Biochemist: Which surface of the target, a DUF1868 domain-containing protein from Enterocloster, does this nanobody cover?

The target sequence is MEQRIETKNIGRKFNPDGSVRFFPGNTVISKLHEDSEIYPLISRISRSFREVQGSKYAFLPEHSFHMTVIQGVCDEDRKAELWSRHLSLETPLEETDVFFEQQFSRAKPLGQVKMVFDRVDTERDIIIVRFGPAAETDRKRMEEYRSELSELLGIRFPDHDSYGFHVSVAYKLWKLEPEEETAVEQVRDQWNETCSVSRPSFLLPQPELTFFENMFEFRSQRFKR

The starting nanobody is EVQLVESGGGLVQPGRSLTLSCAASGFISSKLLMGWYRQAPGKQRELVAAIDFLLIIYADSVKGRFTISRDNAKNSIYLQMNSLRPEDTALYYCARIALLKSGRLFYVWGQGTQVTVSS

The predicted pose of the binder on its target:
């Protein structure tokens, strides 16, 4: 049996075998449905990493692909800087869901925002595809929307002003051996080279407040918690 | 050092076809990103098509009409251009494309081959 060194993703979000753990929360996301123009690319990127390193990562289901617009709260992360300033740190998650649903309904819909590929990133124990607003008008719309939601939900994480938009593909569970790391980095570098030429883009789907109990599924309907 | 030599350009009537070839003097792995660019008089050089083992990329203006391919045995890439239009008239360049660690793209260009689409 090979000795493996775990990452911090084991024990919170995932079991050692890559199955999900109960990790409940809420978040505002744009879902990437299978008919989205960017979905085939994200799917291909995910599969290419799985082909070179399938056992030390937990790969997210393709139906769960999304871009977080602004974070909500996680039940396990009850710290002032990761919670709503409108709610007590002791507020039950179900009541937080109800409050956020009411507040989110007051937000103006996001206008049309175009996102463009930035890079594939394999750092910090996660494989993500980073995107940025394509034009200054897209950037301003996103900033204003996030600012409005921050006030309505009472959410302002430490990285609010520097938030990097991305689509998560897979979480690293186990530290890689040098040759495994090289193989993963080679896939990353190839996608970055190719996509720096193609510069894939997409229109961001209208954000939704969603609810989750694990990292594999984000639902528009509240859970009975 | 890789040198790239294009061939197959010429004068053709609208609606006809041409095949461009690009032979590399050094080894070109299928993992390397190779492509065709074109530059019409007074215009910026623009991507036409690119290929590596991950993707085939086409500019919107040529999708469905042009096909890029690679022959690893001949160390070559090709551009099949069907249904040619006068606006396809340009000097066509083969390129090897690399992403530097700085994040900038680096190109090795061929000398170009002229394609003219005219009655």
């Amino acid at each position: 049996m090979e000795q493996r060194i775990e990452t911090k993703n084991i024990g919170r979000k995932f079991n050692p075998d890559g199955s999900v753990r109960f990790f409940p929360g809420n978040t505002v996301i744009s879902k990437l449905h299978e008919d989205s123009e960017i979905y085939p690319l994200i799917s291909r990127i995910s599969r290419s990493f799985r082909e070179v390193q399938g056992s030390k990562y937990a790969f997210l289901p393709e139906h769960s692909f999304h871009m977080t617009v602004i974070q909500g709260v996680c039940d396990e992360d009850r710290k002032a800087e990761l919670w709503s300033r409108h709610l007590s740190l002791e507020t039950p998650l179900e009541e937080t869901d109800v409050f956020f649903e009411q507040q989110f309904s007051r937000a103006k819909p996001l206008g049309q925002v175009k996102m463009v590929f930035d890079r594939v990133d394999t750092e910090r124990d996660i494989i993500i595809v980073r995107f940025g607003p394509a034009a200054e008008t897209d950037r301003k719309r996103m900033e204003e929307y996030r600012s409005e939601l921050s006030e309505l939900l009472g959410i302002r994480f430490p990285d609010h002003d520097s938030y990097g938009f991305h689509v998560s593909v897979a979480y690293k569970l186990w530290k890689l051996e040098p040759e495994e790391e090289t193989a993963v980095e080679q896939v990353r570098d190839q996608w970055n080279e190719t996509c720096s030429v193609s510069r894939p883009s997409f229109l961001l789907p209208q954000p939704e407040l969603t609810f989750f109990e694990n990292m594999f599924e984000f639902r528009s309907q509240r859970f009975k918690r | 050092e890789v040198q790239l030599v294009e061939s197959g350009g010429g004068l053709v009537q609208p609606g006809r076809s041409l095949t461009l070839s690009c032979a590399a003097s050094g080894f070109i792995s299928s993992k390397l990103l190779m492509g065709w660019y074109r530059q019409a008089p007074g215009k910026q050089r623009e991507l036409v098509a690119a290929i590596d083992f991950l993707l085939i990329i086409y500019a919107d203006s040529v999708k469905g009409r042009f096909t890029i391919s690679r022959d690893n045995a001949k160390n070559s890439i090709y551009l099949q251009m069907n249904s040619l239009r006068p606006e396809d008239t340009a000097l066509y360049y083969c390129a090897r494309i690399a992403l530097l660690k700085s994040g900038r793209l680096f190109y090795v260009w061929g000398q170009g081959t002229q394609v003219t689409v005219s009655s």

Structural biologist: Mainly a helical stretch from Q190 to S198, plus nearby R44. None of these binders has been made or assayed, so structures and outcomes alike are predictions. Numbering runs sequentially along each chain, without an antibody scheme.

Biochemist: The binder's F53, in CDR2, rests against target Q190. Will the target be bound less tightly after F53D?

Structural biologist: Yes, far less tightly, by prediction, and no reliable pose emerges. Trading an aromatic ring for a small, charged group may cost packing in this setting. The start remains the current lead.

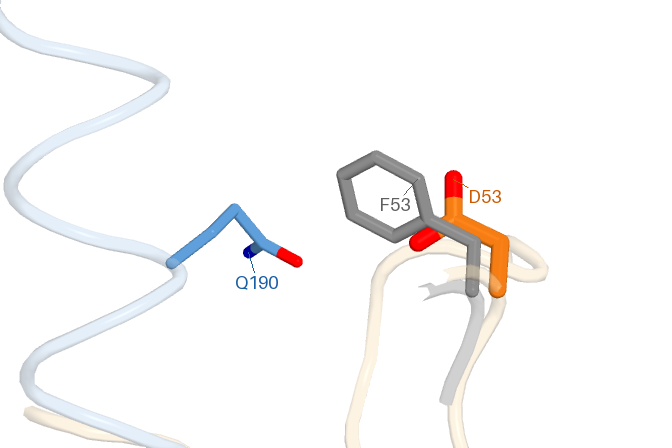
F53D overlaid on the earlier pose near Q190, with the old side chain gray, the new one orange and target residues blue. Throughout, dashed lines are the polar contacts of just the one model drawn; some don't hold up in repeat predictions, and the text doesn't count them.

Biochemist: In CDR2, D52 hydrogen-bonds to target T194, while L54 lies against Q190 and W191 and bonds to R44 through its backbone. Is a design with D52T and L54M worse at binding than the current lead?

Structural biologist: No, they're predicted to be comparable, and neither change is kept. T52 only grazes T194, while M54 preserves the leucine's contacts. The bond to T194 seems dispensable, at least in this pairing.

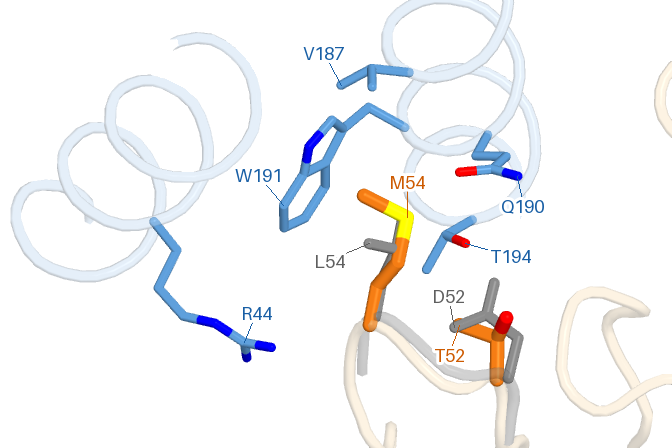
D52T and L54M beside target R44, Q190, W191 and T194.

Biochemist: L99 in CDR3 contacts target N192 and E193, with a backbone hydrogen bond to the latter. If built, would the L99M design beat the current lead?

Structural biologist: Probably not; it is predicted to fall far short, with no dependable placement. The site may need leucine's branched shape.

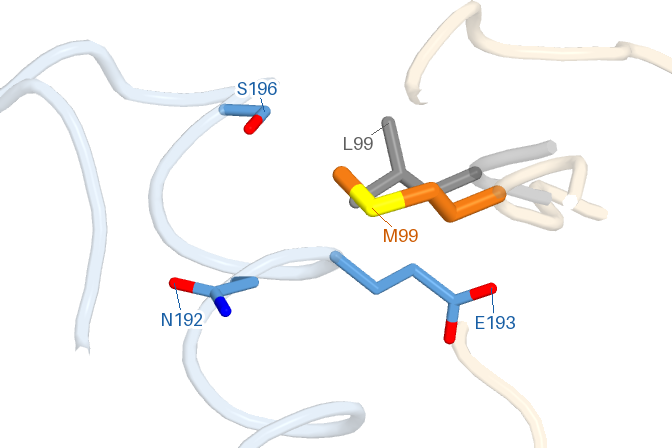
L99M beside target N192, E193 and S196.

Biochemist: Next to L54 and its contacts with target R44, Q190 and W191, the binder's L55 touches W191 and T194. Do L54E and L55S together strengthen binding?

Structural biologist: No, predicted binding weakens sharply, and the pose is uncertain. Losing hydrophobic cover over W191 is a plausible cause, though I can't separate the two changes.

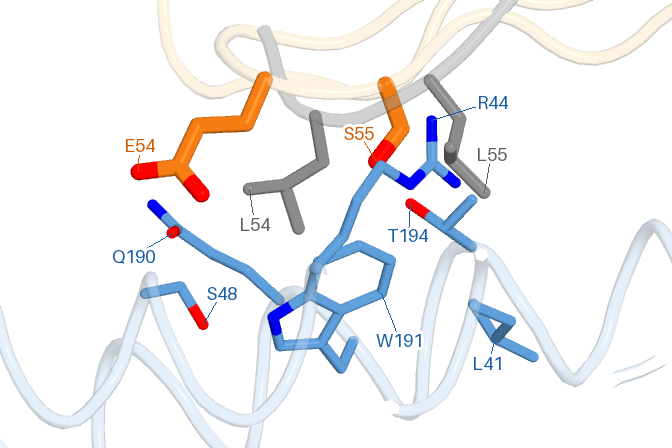
L54E and L55S near target R44, Q190, W191 and T194.

Biochemist: Back to the binder's L99, against N192 and E193. Is L99Q expected to enhance or reduce affinity?

Structural biologist: It is expected to reduce it greatly, leaving no convincing pose. Glutamine is polar and methionine is not, but both are longer than leucine, which suggests that shape matters here.

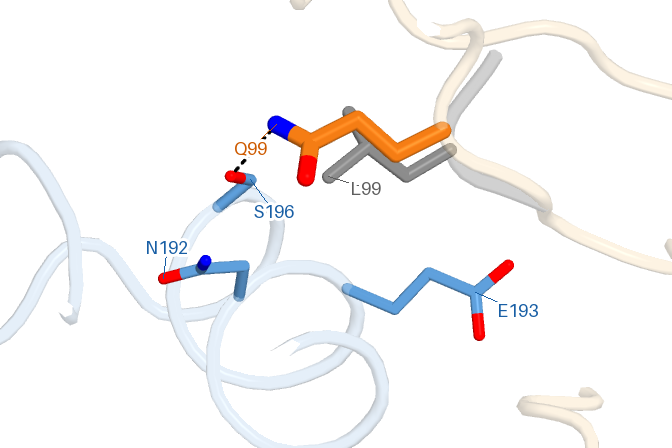
L99Q beside target N192, E193 and S196.

Biochemist: L33 in CDR1 sits against target E193 and V197. Will L33I loosen binding?

Structural biologist: Yes, the predicted loss is large, and the binder finds no clear position. Isoleucine is just as greasy but branches closer to the backbone, which may spoil the fit.

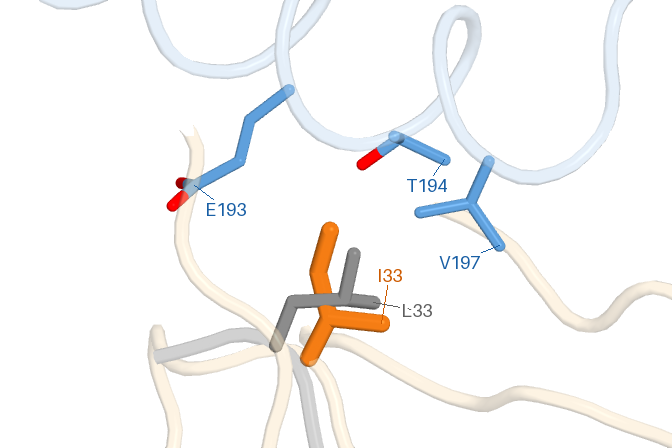
L33I near target E193, T194 and V197.

Biochemist: K31 in CDR1 just brushes target Q190, and the binder's D52 bonds to T194. Is a design with K31I and D52I a worse binder than the current lead?

Structural biologist: Yes, far worse in the prediction, without a trustworthy pose. Position 52 may need a small polar residue, but the lost lysine could also matter.

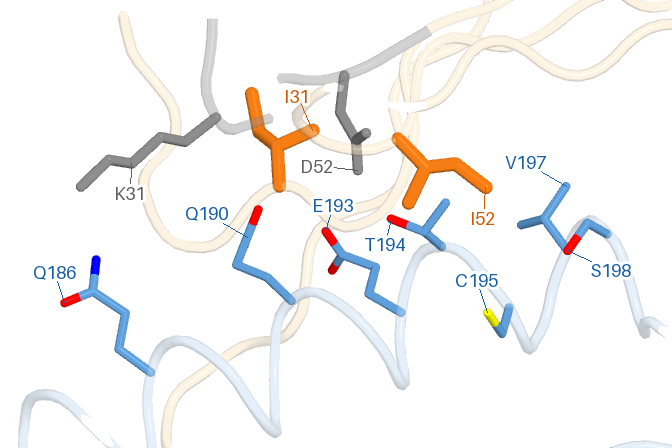
K31I and D52I overlaid on the earlier pose near target Q190, E193 and T194.

Biochemist: The binder's L55 leans on W191 and T194. Assuming L55M were built, would it outdo the current lead?

Structural biologist: Most likely yes, by a wide predicted margin, so it becomes the current lead. M55 keeps T194 but loses W191, and the neighbouring L54 now reaches T194 too. Perhaps the flexible methionine lets the loop settle better against the helix.

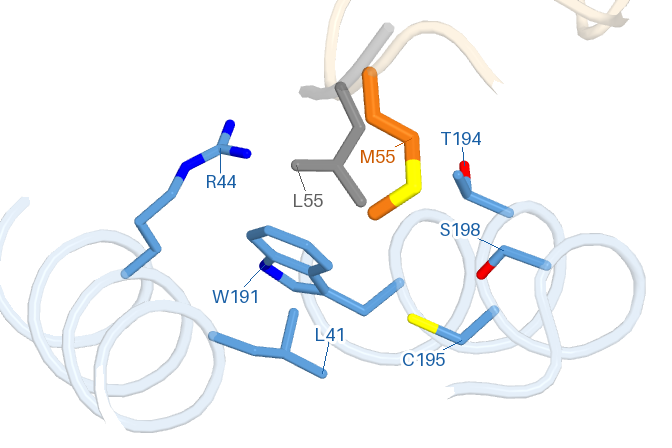
L55M among target L41, R44, W191, T194 and S198.

Biochemist: With M55 in place, D52 still bonds to target T194, and L54 meets R44, Q190, W191 and T194. Do D52E and L54D bring stronger binding?

Structural biologist: No, computed binding is much weaker, with no settled pose. Glutamate may be too long, or aspartate may resist burial against W191; either could be responsible.

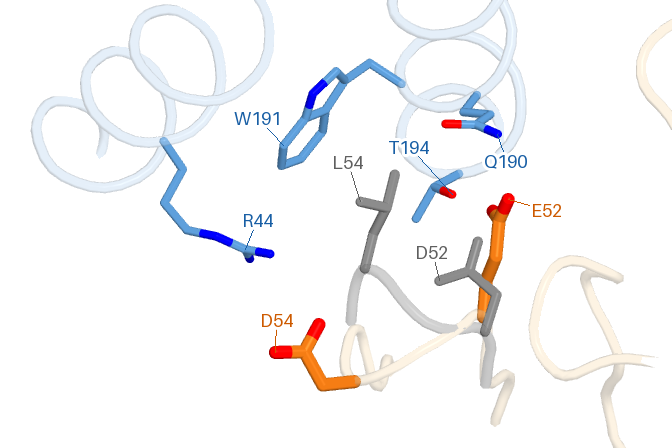
D52E and L54D overlaid on the earlier pose near target R44, Q190, W191 and T194.

Biochemist: The binder's F53 still rests on Q190. Is F53D expected to raise or lower affinity alongside M55?

Structural biologist: It is expected to lower it steeply, and the pose is again unresolved. M55 apparently cannot make up for the swap.

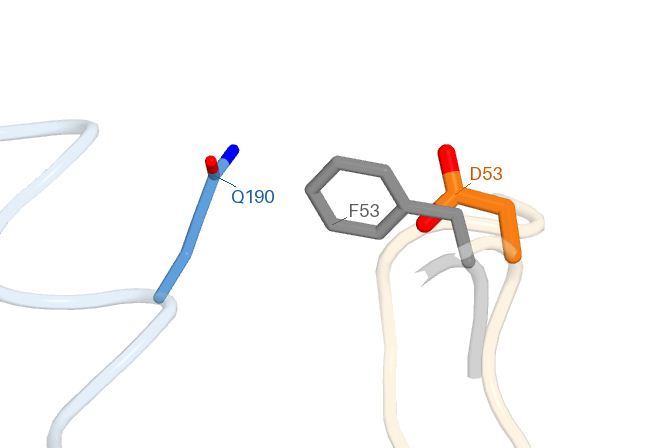
F53D overlaid on the earlier design's pose beside target Q190.

Biochemist: A98 in CDR3 makes only glancing contact with target E193. Will the target be held less tightly after A98R?

Structural biologist: No, more tightly, as modelled, so R98 joins M55 in the current lead. It too only skims E193, so the contacts don't explain the gain. Longer-range attraction to that acidic side chain is one possibility.

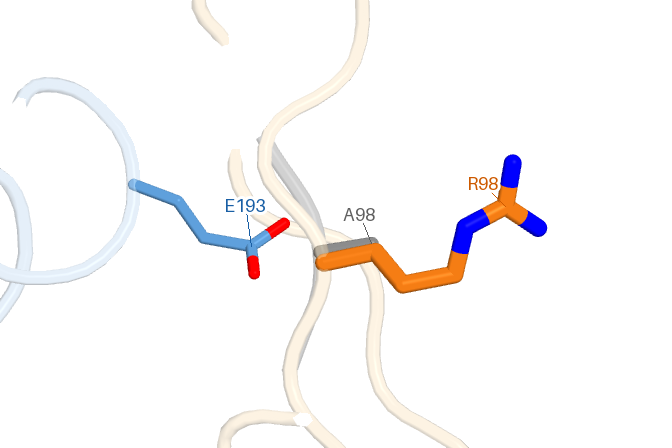
A98R beside target E193.

Biochemist: F53S also replaces the binder's ring on Q190. Is that design worse at binding than the current lead?

Structural biologist: No, their predicted binding is similar, and F53 stays. S53 hydrogen-bonds to Q190, while the binder's K31 gains packing and a backbone hydrogen bond there. These may offset the missing ring.

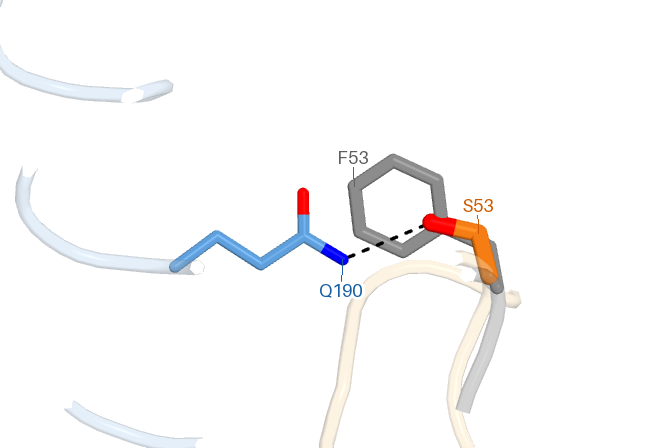
F53S beside target Q190.

Biochemist: In the current lead, L54 nestles against target Q190, W191 and T194. Would an L54H design bind better?

Structural biologist: Probably not; it is predicted to fall well behind. H54 touches Q190 and W191, hydrogen-bonds to W191 and makes a backbone bond to R44, but loses T194. Those bonds apparently cannot replace leucine's nonpolar fit.

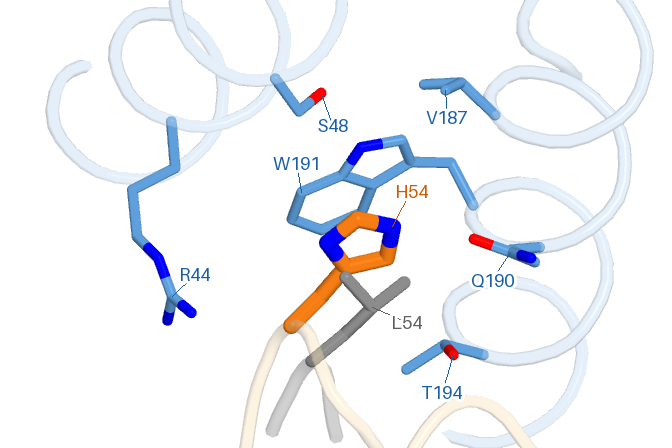
L54H among target R44, Q190, W191 and T194.

Biochemist: L32 in CDR1 has no consistent target contact, and F53 lies on target Q190. Do L32K and F53D together give stronger binding than the current lead?

Structural biologist: Yes, stronger binding is predicted, and both are kept. D53 hydrogen-bonds to Q190, and the binder's K31 adds packing and a backbone bond to it, while K32 finds no lasting partner. Positive charge from K32 or R98 might help accommodate the aspartate. Both were absent when F53D fared badly, so no single change gets the credit.

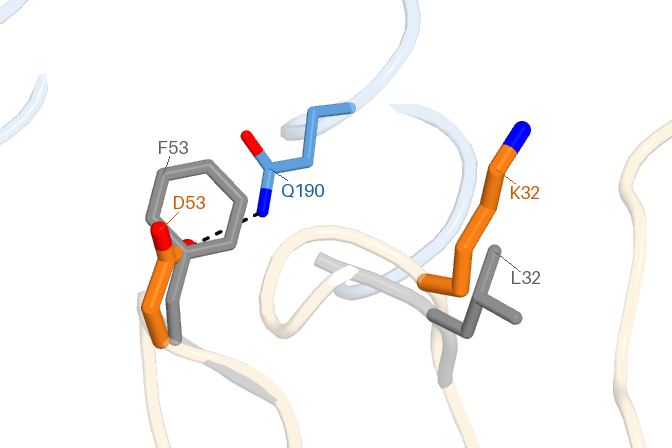
L32K and F53D, shown with target Q190.

Biochemist: Which design ranks best overall?

Structural biologist: That one, carrying L32K, F53D, L55M and A98R. It is predicted to bind far better than the start, with a confidently modelled interface.

Its sequence is EVQLVESGGGLVQPGRSLTLSCAASGFISSKKLMGWYRQAPGKQRELVAAIDDLMIIYADSVKGRFTISRDNAKNSIYLQMNSLRPEDTALYYCARIRLLKSGRLFYVWGQGTQVTVSS

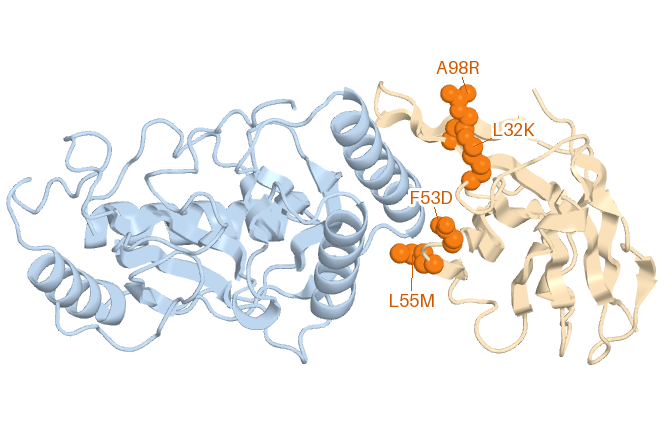
The whole final complex, with the target pale blue, the binder pale orange and side chains that differ from the start as orange spheres.

Biochemist: So what does this target want from a binder?

Structural biologist: The predictions favor closely fitting nonpolar side chains along the helix. The binder's L33, framework L47, I57 and L105 gather around target V197, L54 covers Q190 and W191, and L99 meets N192 and E193. Leucine is preferred at 33, 54 and 99, and methionine at 55, against T194.

Polar contacts complete the interface: the binder's D52 bonds to T194, its D53 and K31 backbone bond to Q190, and its R96 forms a salt bridge with E193. Arginine is favored at 98, and threonine at 52 is tolerated together with methionine at 54. Aspartate at 53 comes out ahead only in the design that also has K32 and R98.

The predictions argue against isoleucine at 33, methionine or glutamine at 99, and histidine at 54. Acidic residues at 54, serine at 55, and isoleucine or glutamate at 52 also look risky, though they appear only in paired changes.